Interviewer: The target is a sporulation protein from a Lachnospiraceae bacterium, possibly just one domain of it: MKRKPISYVSEHFNLPQDIINGACIVTSYGNRYVYIENYKGIMEYTDDFIRIQGKNCKVLIKGKSLSIYYYGDNDMRVDGKIESVNYTI

The starting design is a 71-residue minibinder: SEERKRRLRAKIRKKIDRIENLIGLIEVQAQKIEDNPGNVTESSIGRLAHLISLFEQAIEELVETIEELAQ

Where do they meet?

Designer: Two binder helices lie against the target's strands and loops. Helix 1 meets target G41, I42 and Y71 through D73, while helix 2 meets target Y45 through D47 and I68. The complexes are modeled, and every binding outcome is predicted from them rather than measured.

Interviewer: Take binder mutant L25Q/K32A/L51A. L25 rests on target I42, L51 on target Y45, and K32 grazes target Y45 and T46. Is my colleague right to expect poorer binding than with the parent?

Designer: Yes, predicted binding is far poorer, with no reliable pose. Losing two leucines probably removes useful hydrophobic packing, though the three effects can't be separated.

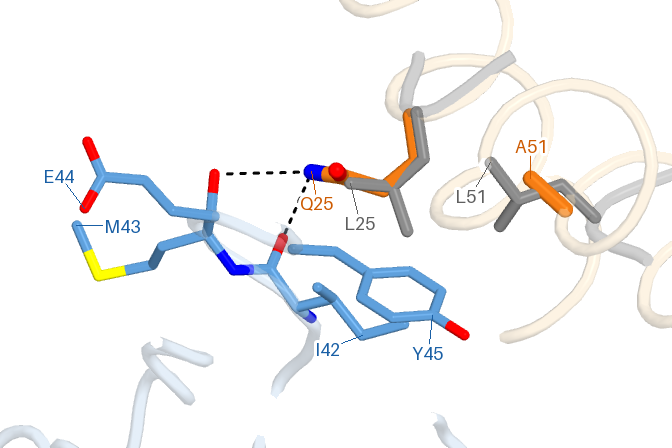
Binder L25Q and L51A near target I42 and Y45, with old side chains gray, new ones orange and target residues blue. Only one of the repeated predictions is pictured each time, with dashes for its possible hydrogen bonds; the description keeps to bonds found in a majority of the models.

Interviewer: In the parent, K15 and R18 form salt bridges with target D73, R18 also hydrogen-bonds to the target's Y71 backbone, and L25 meets target I42. Does K15N/R18E/L25I tighten or loosen the modeled complex?

Designer: It loosens it greatly, leaving the binder's position uncertain. Two positive charges go and a negative one arrives, which may repel target D73.

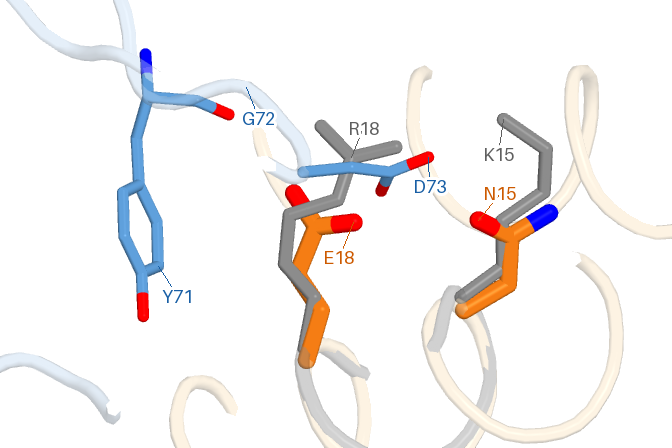
Binder R18E and K15N, overlaid on the parent's pose, beside target Y71, G72 and D73.

Interviewer: R18S/L25I/R47A changes two of those positions plus binder R47, which lies against target Y45 and T46 and pairs with D47. Does it strengthen binding?

Designer: No, predicted binding gets much weaker, and no dependable arrangement emerges. Serine and alanine likely lack the reach and charge to engage the target's two aspartates.

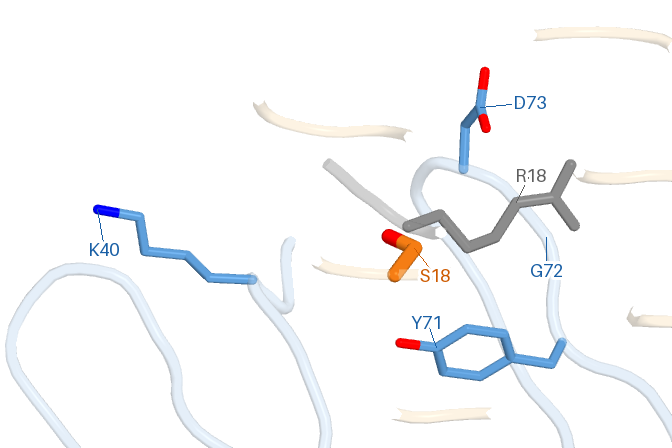
Binder R18S beside target K40, Y71, G72 and D73.

Interviewer: Binder N21 sits on target G41 and hydrogen-bonds to target Y71 and the I42 backbone. K15F/R18K/N21D replaces it and both salt-bridge partners of target D73. Can I order that without worrying about losing binding?

Designer: No, binding is expected to drop sharply, with no clear pose. Aspartate lacks asparagine's hydrogen-bond donor, and lysine offers fewer bonding directions than arginine. Either could contribute, as could losing K15's charge.

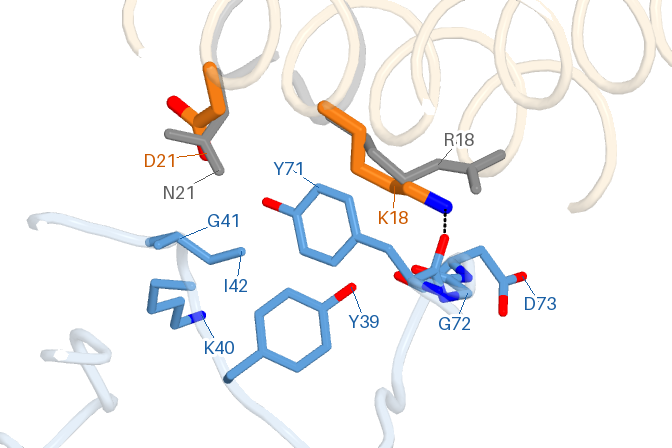
Binder R18K and N21D near target G41, I42, Y71 and D73.

Interviewer: Binder R18 and L22 both lean on target Y71, and L54 brushes target I68 and Y71. Would R18H/L22K/L54D bind more weakly than the parent, or more strongly?

Designer: Far more weakly, by prediction, and its placement is unresolved. I suspect charges in place of leucines are costly to bury against that largely nonpolar patch.

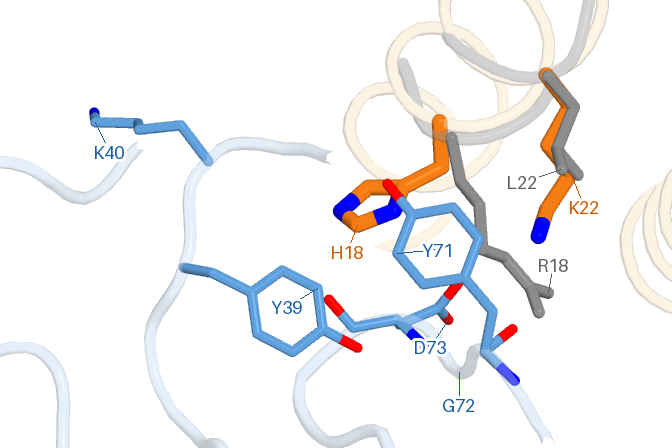
Binder R18H and L22K, overlaid on the parent's pose, near target Y71, G72 and D73.

Interviewer: Does the binder do better with N21A/L22F/K32R? That changes N21's bonds to target I42 and Y71, L22's contact with that tyrosine, and K32's light touch on target Y45 and T46.

Designer: No, predicted binding is much worse, without a trustworthy pose. Alanine cannot make the side-chain hydrogen bonds, and phenylalanine may crowd the tyrosine.

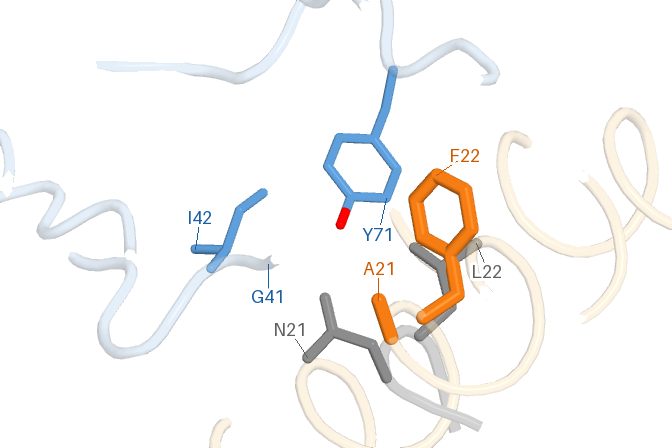
Binder N21A and L22F beside target G41, I42 and Y71.

Interviewer: Binder K14 touches target D73, while R47 and L51 share target Y45, and R47 pairs with target D47. My colleague thinks K14N/R47V/L51F binds more poorly than the parent. Do you agree?

Designer: Yes, it is predicted to bind far more poorly, in a different pose. V47 meets target I68, Y70 and Y71, F51 meets target I42 and Y71, and N14 has no stable partner. Losing the salt bridge may let helix 2 slide.

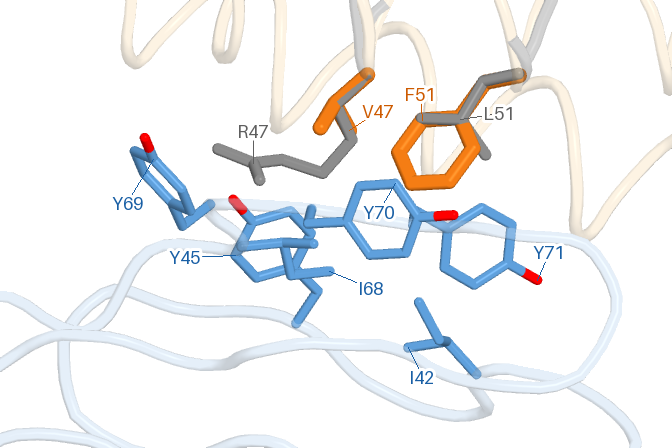
Binder R47V and L51F near target I42, I68, Y70 and Y71, with the parent overlaid on the mutant's pose.

Interviewer: Does L25F alone, at the binder's contact with target I42, tighten or loosen the modeled complex?

Designer: It loosens it severely, and no convincing pose remains. Hydrophobicity alone seems insufficient here; the rigid ring may not fit where leucine does.

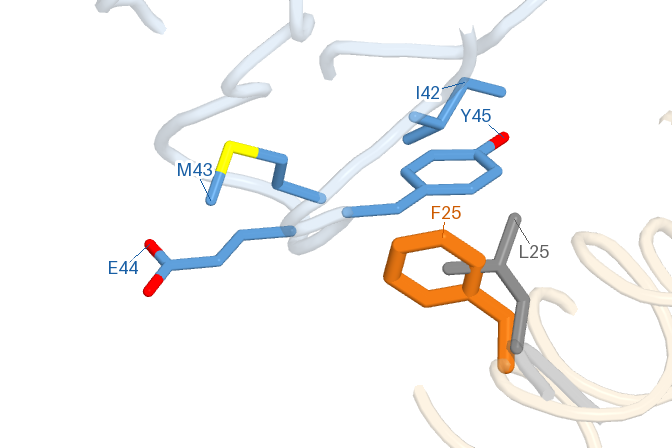
Binder L25F beside target I42 through Y45.

Interviewer: Binder K14 rests against target D73, K15 forms a salt bridge with it, and H50 hydrogen-bonds to the target's I68 backbone. Does K14R/K15L/H50N strengthen binding?

Designer: Yes, predicted binding strengthens, and this mutant becomes the parent. R14 takes over the salt bridge, while L15 only skims target D73. N50 keeps the backbone bond and adds one to target Y45, and binder L54 settles onto target I68, Y70 and Y71. The compact amide, both donor and acceptor, may seat helix 2 more snugly, but no mutation can be credited separately.

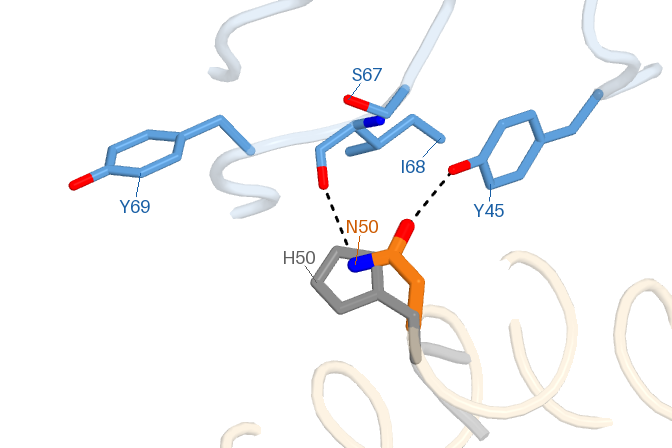
Binder H50N beside target Y45 and I68.

Interviewer: In this parent, L25 still lies on target I42. Can I order L25E without risking binding?

Designer: No, expect a steep drop, with no reliable placement. A carboxylate probably gives up favorable contacts with water and gets little back from isoleucine.

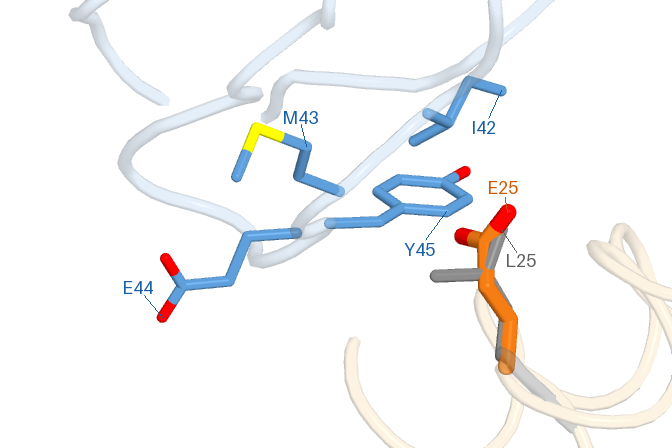
Binder L25E, overlaid on the parent's pose, near target I42 through Y45.

Interviewer: Binder A10, on helix 1, has no lasting target contact. Would A10E bind more weakly or more strongly?

Designer: Probably neither; the predictions are roughly equal. E10 has no lasting contact either, which presumably explains why the charge is tolerated. The parent keeps alanine.

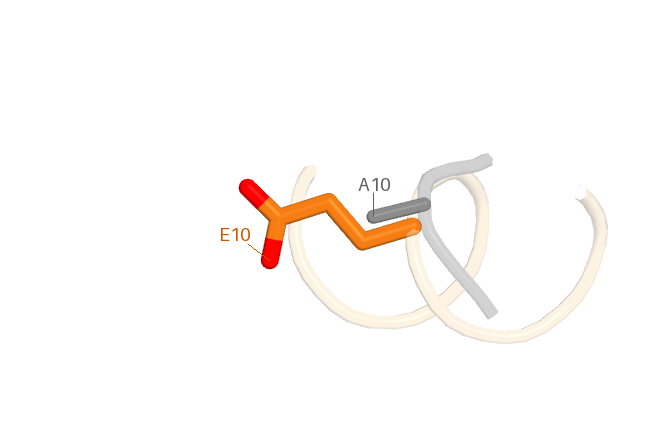
Binder A10E, with no target residue close enough to draw.

Interviewer: Binder K11 grazes target D73, R18 engages target Y71 through D73, and L54 covers target I68, Y70 and Y71. Is binding better with K11L/R18E/L54P?

Designer: No, it is predicted to be far worse, and the pose is uncertain. Glutamate may repel target D73, while proline could distort helix 2 and spoil its packing.

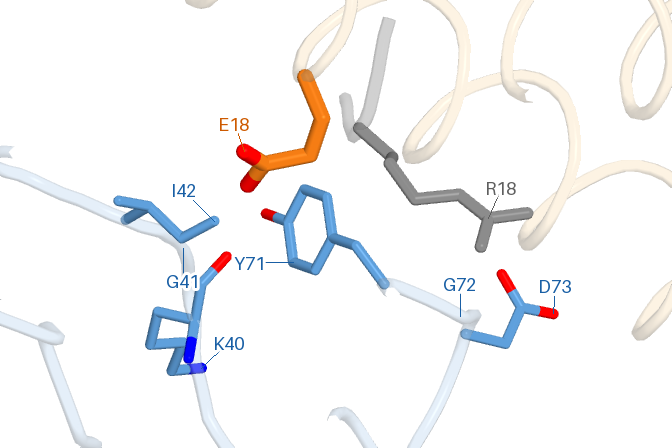
Binder R18E, overlaid on the parent's pose, near target K40 and Y71 through D73.

Interviewer: N21F replaces only the binder asparagine that sits on target G41 and bonds to target I42 and Y71. My colleague expects poorer binding. What is your opinion?

Designer: The prediction agrees: much poorer, with no settled pose. Phenylalanine cannot supply those hydrogen bonds and is probably too bulky so near the target's backbone.

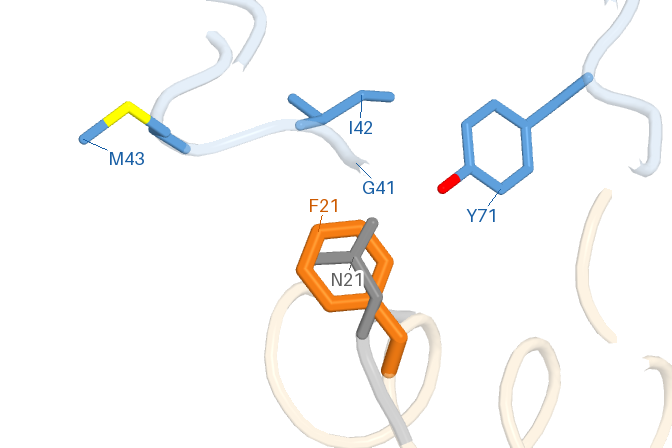
Binder N21F beside target G41, I42 and Y71.

Interviewer: Binder A58, on helix 2, makes no consistent target contact. In the model, does A58V tighten or loosen the complex?

Designer: It tightens it greatly, so this becomes the parent. V58 itself only brushes target Y71. Elsewhere, binder K11 and L15 now press on target D73, and R18 loses its bond to the target's Y71 backbone while gaining one to the Y39 backbone. The extra bulk may adjust how the helices sit, but valine's slight contact doesn't explain so large a gain.

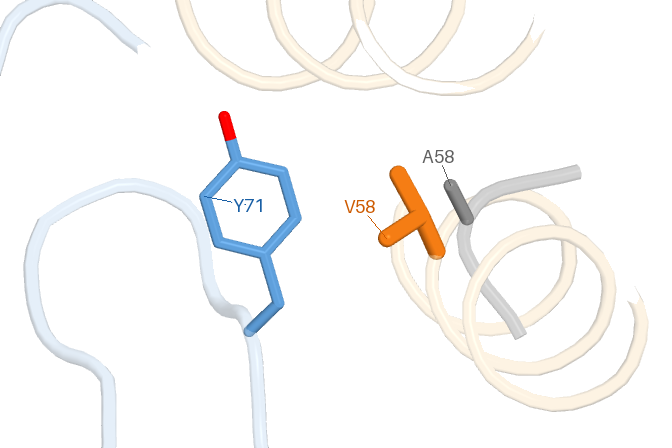
Binder A58V beside target Y71.

Interviewer: Binder R18 now bonds to the target backbone at Y39, K40, G72 and D73. N50 links target Y45 and I68, and L54 lies on target I68, Y70 and Y71. Does R18W/N50W/L54F strengthen binding?

Designer: No, computed binding gets far weaker, with no credible arrangement. Three aromatic replacements likely crowd the interface while dismantling two sets of hydrogen bonds.

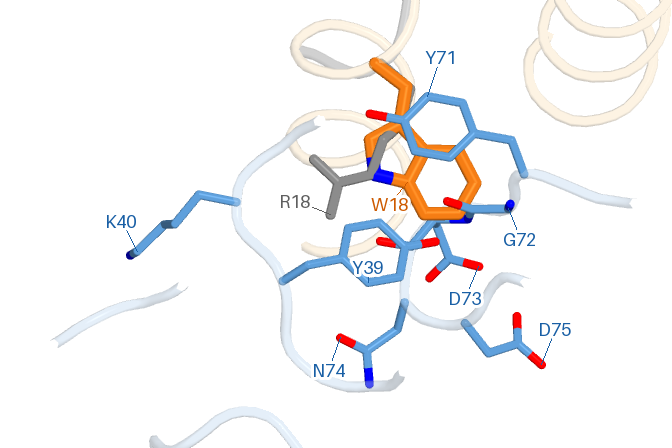
Binder R18W, overlaid on the parent's pose, near target Y39, K40 and Y71 through D75.

Interviewer: Binder R47 still rests on target Y45 and T46 and pairs with D47. Can I order R47Y without fear of losing binding?

Designer: No, binding is predicted to fall heavily. Y47 keeps contact with target Y45, which binder L54 now also meets, but the salt bridge is gone. So are both N50 hydrogen bonds and the bond from binder S43 to target D47. Arginine seems to hold helix 2 where its neighbors can bond.

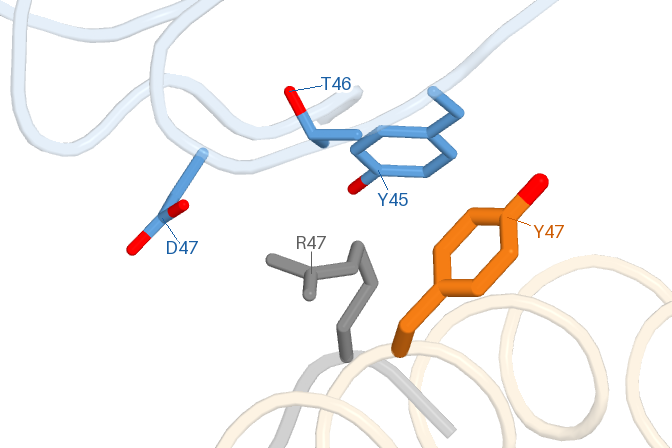
Binder R47Y beside target Y45, T46 and D47.

Interviewer: Binder K11 touches target D73, N21 bonds to target I42 and Y71, and L51 meets target Y45. Would K11H/N21Q/L51R be weaker than the parent, or stronger?

Designer: Much weaker in the prediction, with no well-defined pose. Glutamine keeps the amide but may overshoot its partners, and arginine puts charge into a hydrophobic contact.

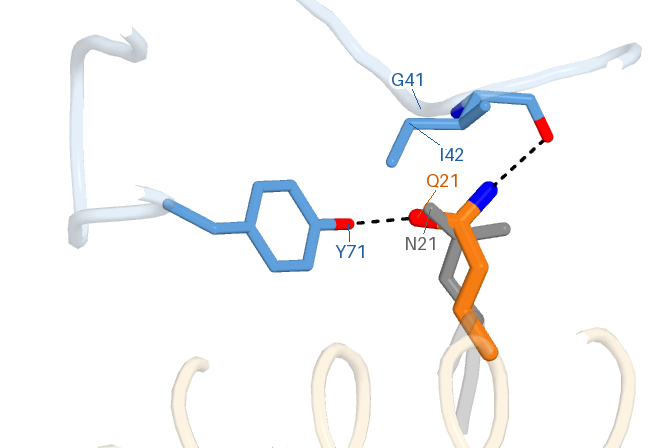
Binder N21Q beside target G41, I42 and Y71.

Interviewer: Does the binder do better with R18S/N21L/S43N? It changes R18's network with the target backbone, N21's bonds to target I42 and Y71, and S43's bond to target D47.

Designer: No, modeled binding is far worse, and the binder can't be placed reliably. Altering three hydrogen-bonding side chains probably removes too much of what aligns it.

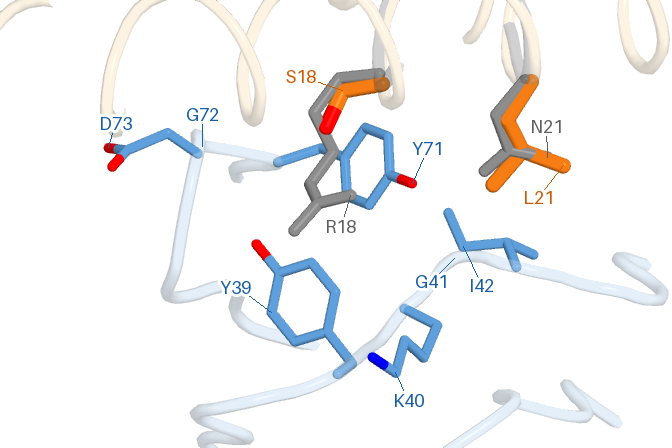
Binder R18S and N21L, overlaid on the parent's pose, near target Y39 through I42 and Y71 through D73.

Interviewer: Which design comes out best overall?

Designer: The one carrying K14R/K15L/H50N/A58V, with a confidently modeled interface and far better predicted binding than the start: SEERKRRLRAKIRRLIDRIENLIGLIEVQAQKIEDNPGNVTESSIGRLANLISLFEQVIEELVETIEELAQ

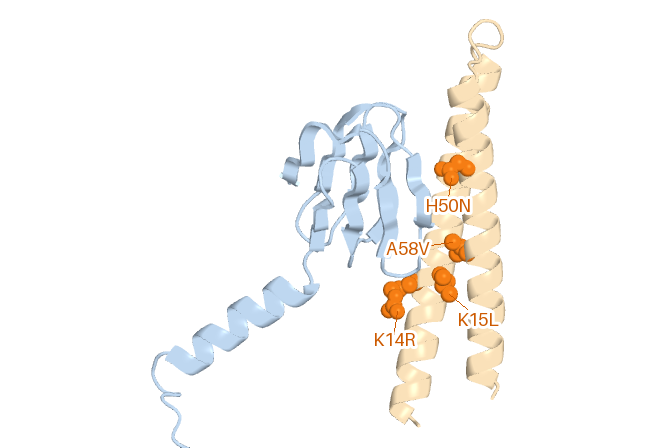
The whole final complex, with the target pale blue, the binder pale orange and side chains that differ from the start as orange spheres.

Interviewer: So what does this target want from a binder?

Designer: On helix 1, the predictions favor positive charge near target D73, with R14 forming the salt bridge and K11 and L15 packing alongside. They favor a long hydrogen-bond donor at R18, though that position never changes alone. They also favor N21's short amide against the target strand, and leucines at 22 and 25 against target Y71 and I42.

On helix 2, they favor R47 and S43 facing target D47, N50 linking target Y45 to the I68 backbone, L51 and L54 against the target's tyrosines, and valine over alanine at 58.

The clearest things to avoid, each predicted to be costly alone, are phenylalanine at binder position 21 or 25, glutamate at 25 and tyrosine at 47. Less directly, the combined mutants argue against negative charge near target D73, and against charge or proline in place of the packing leucines.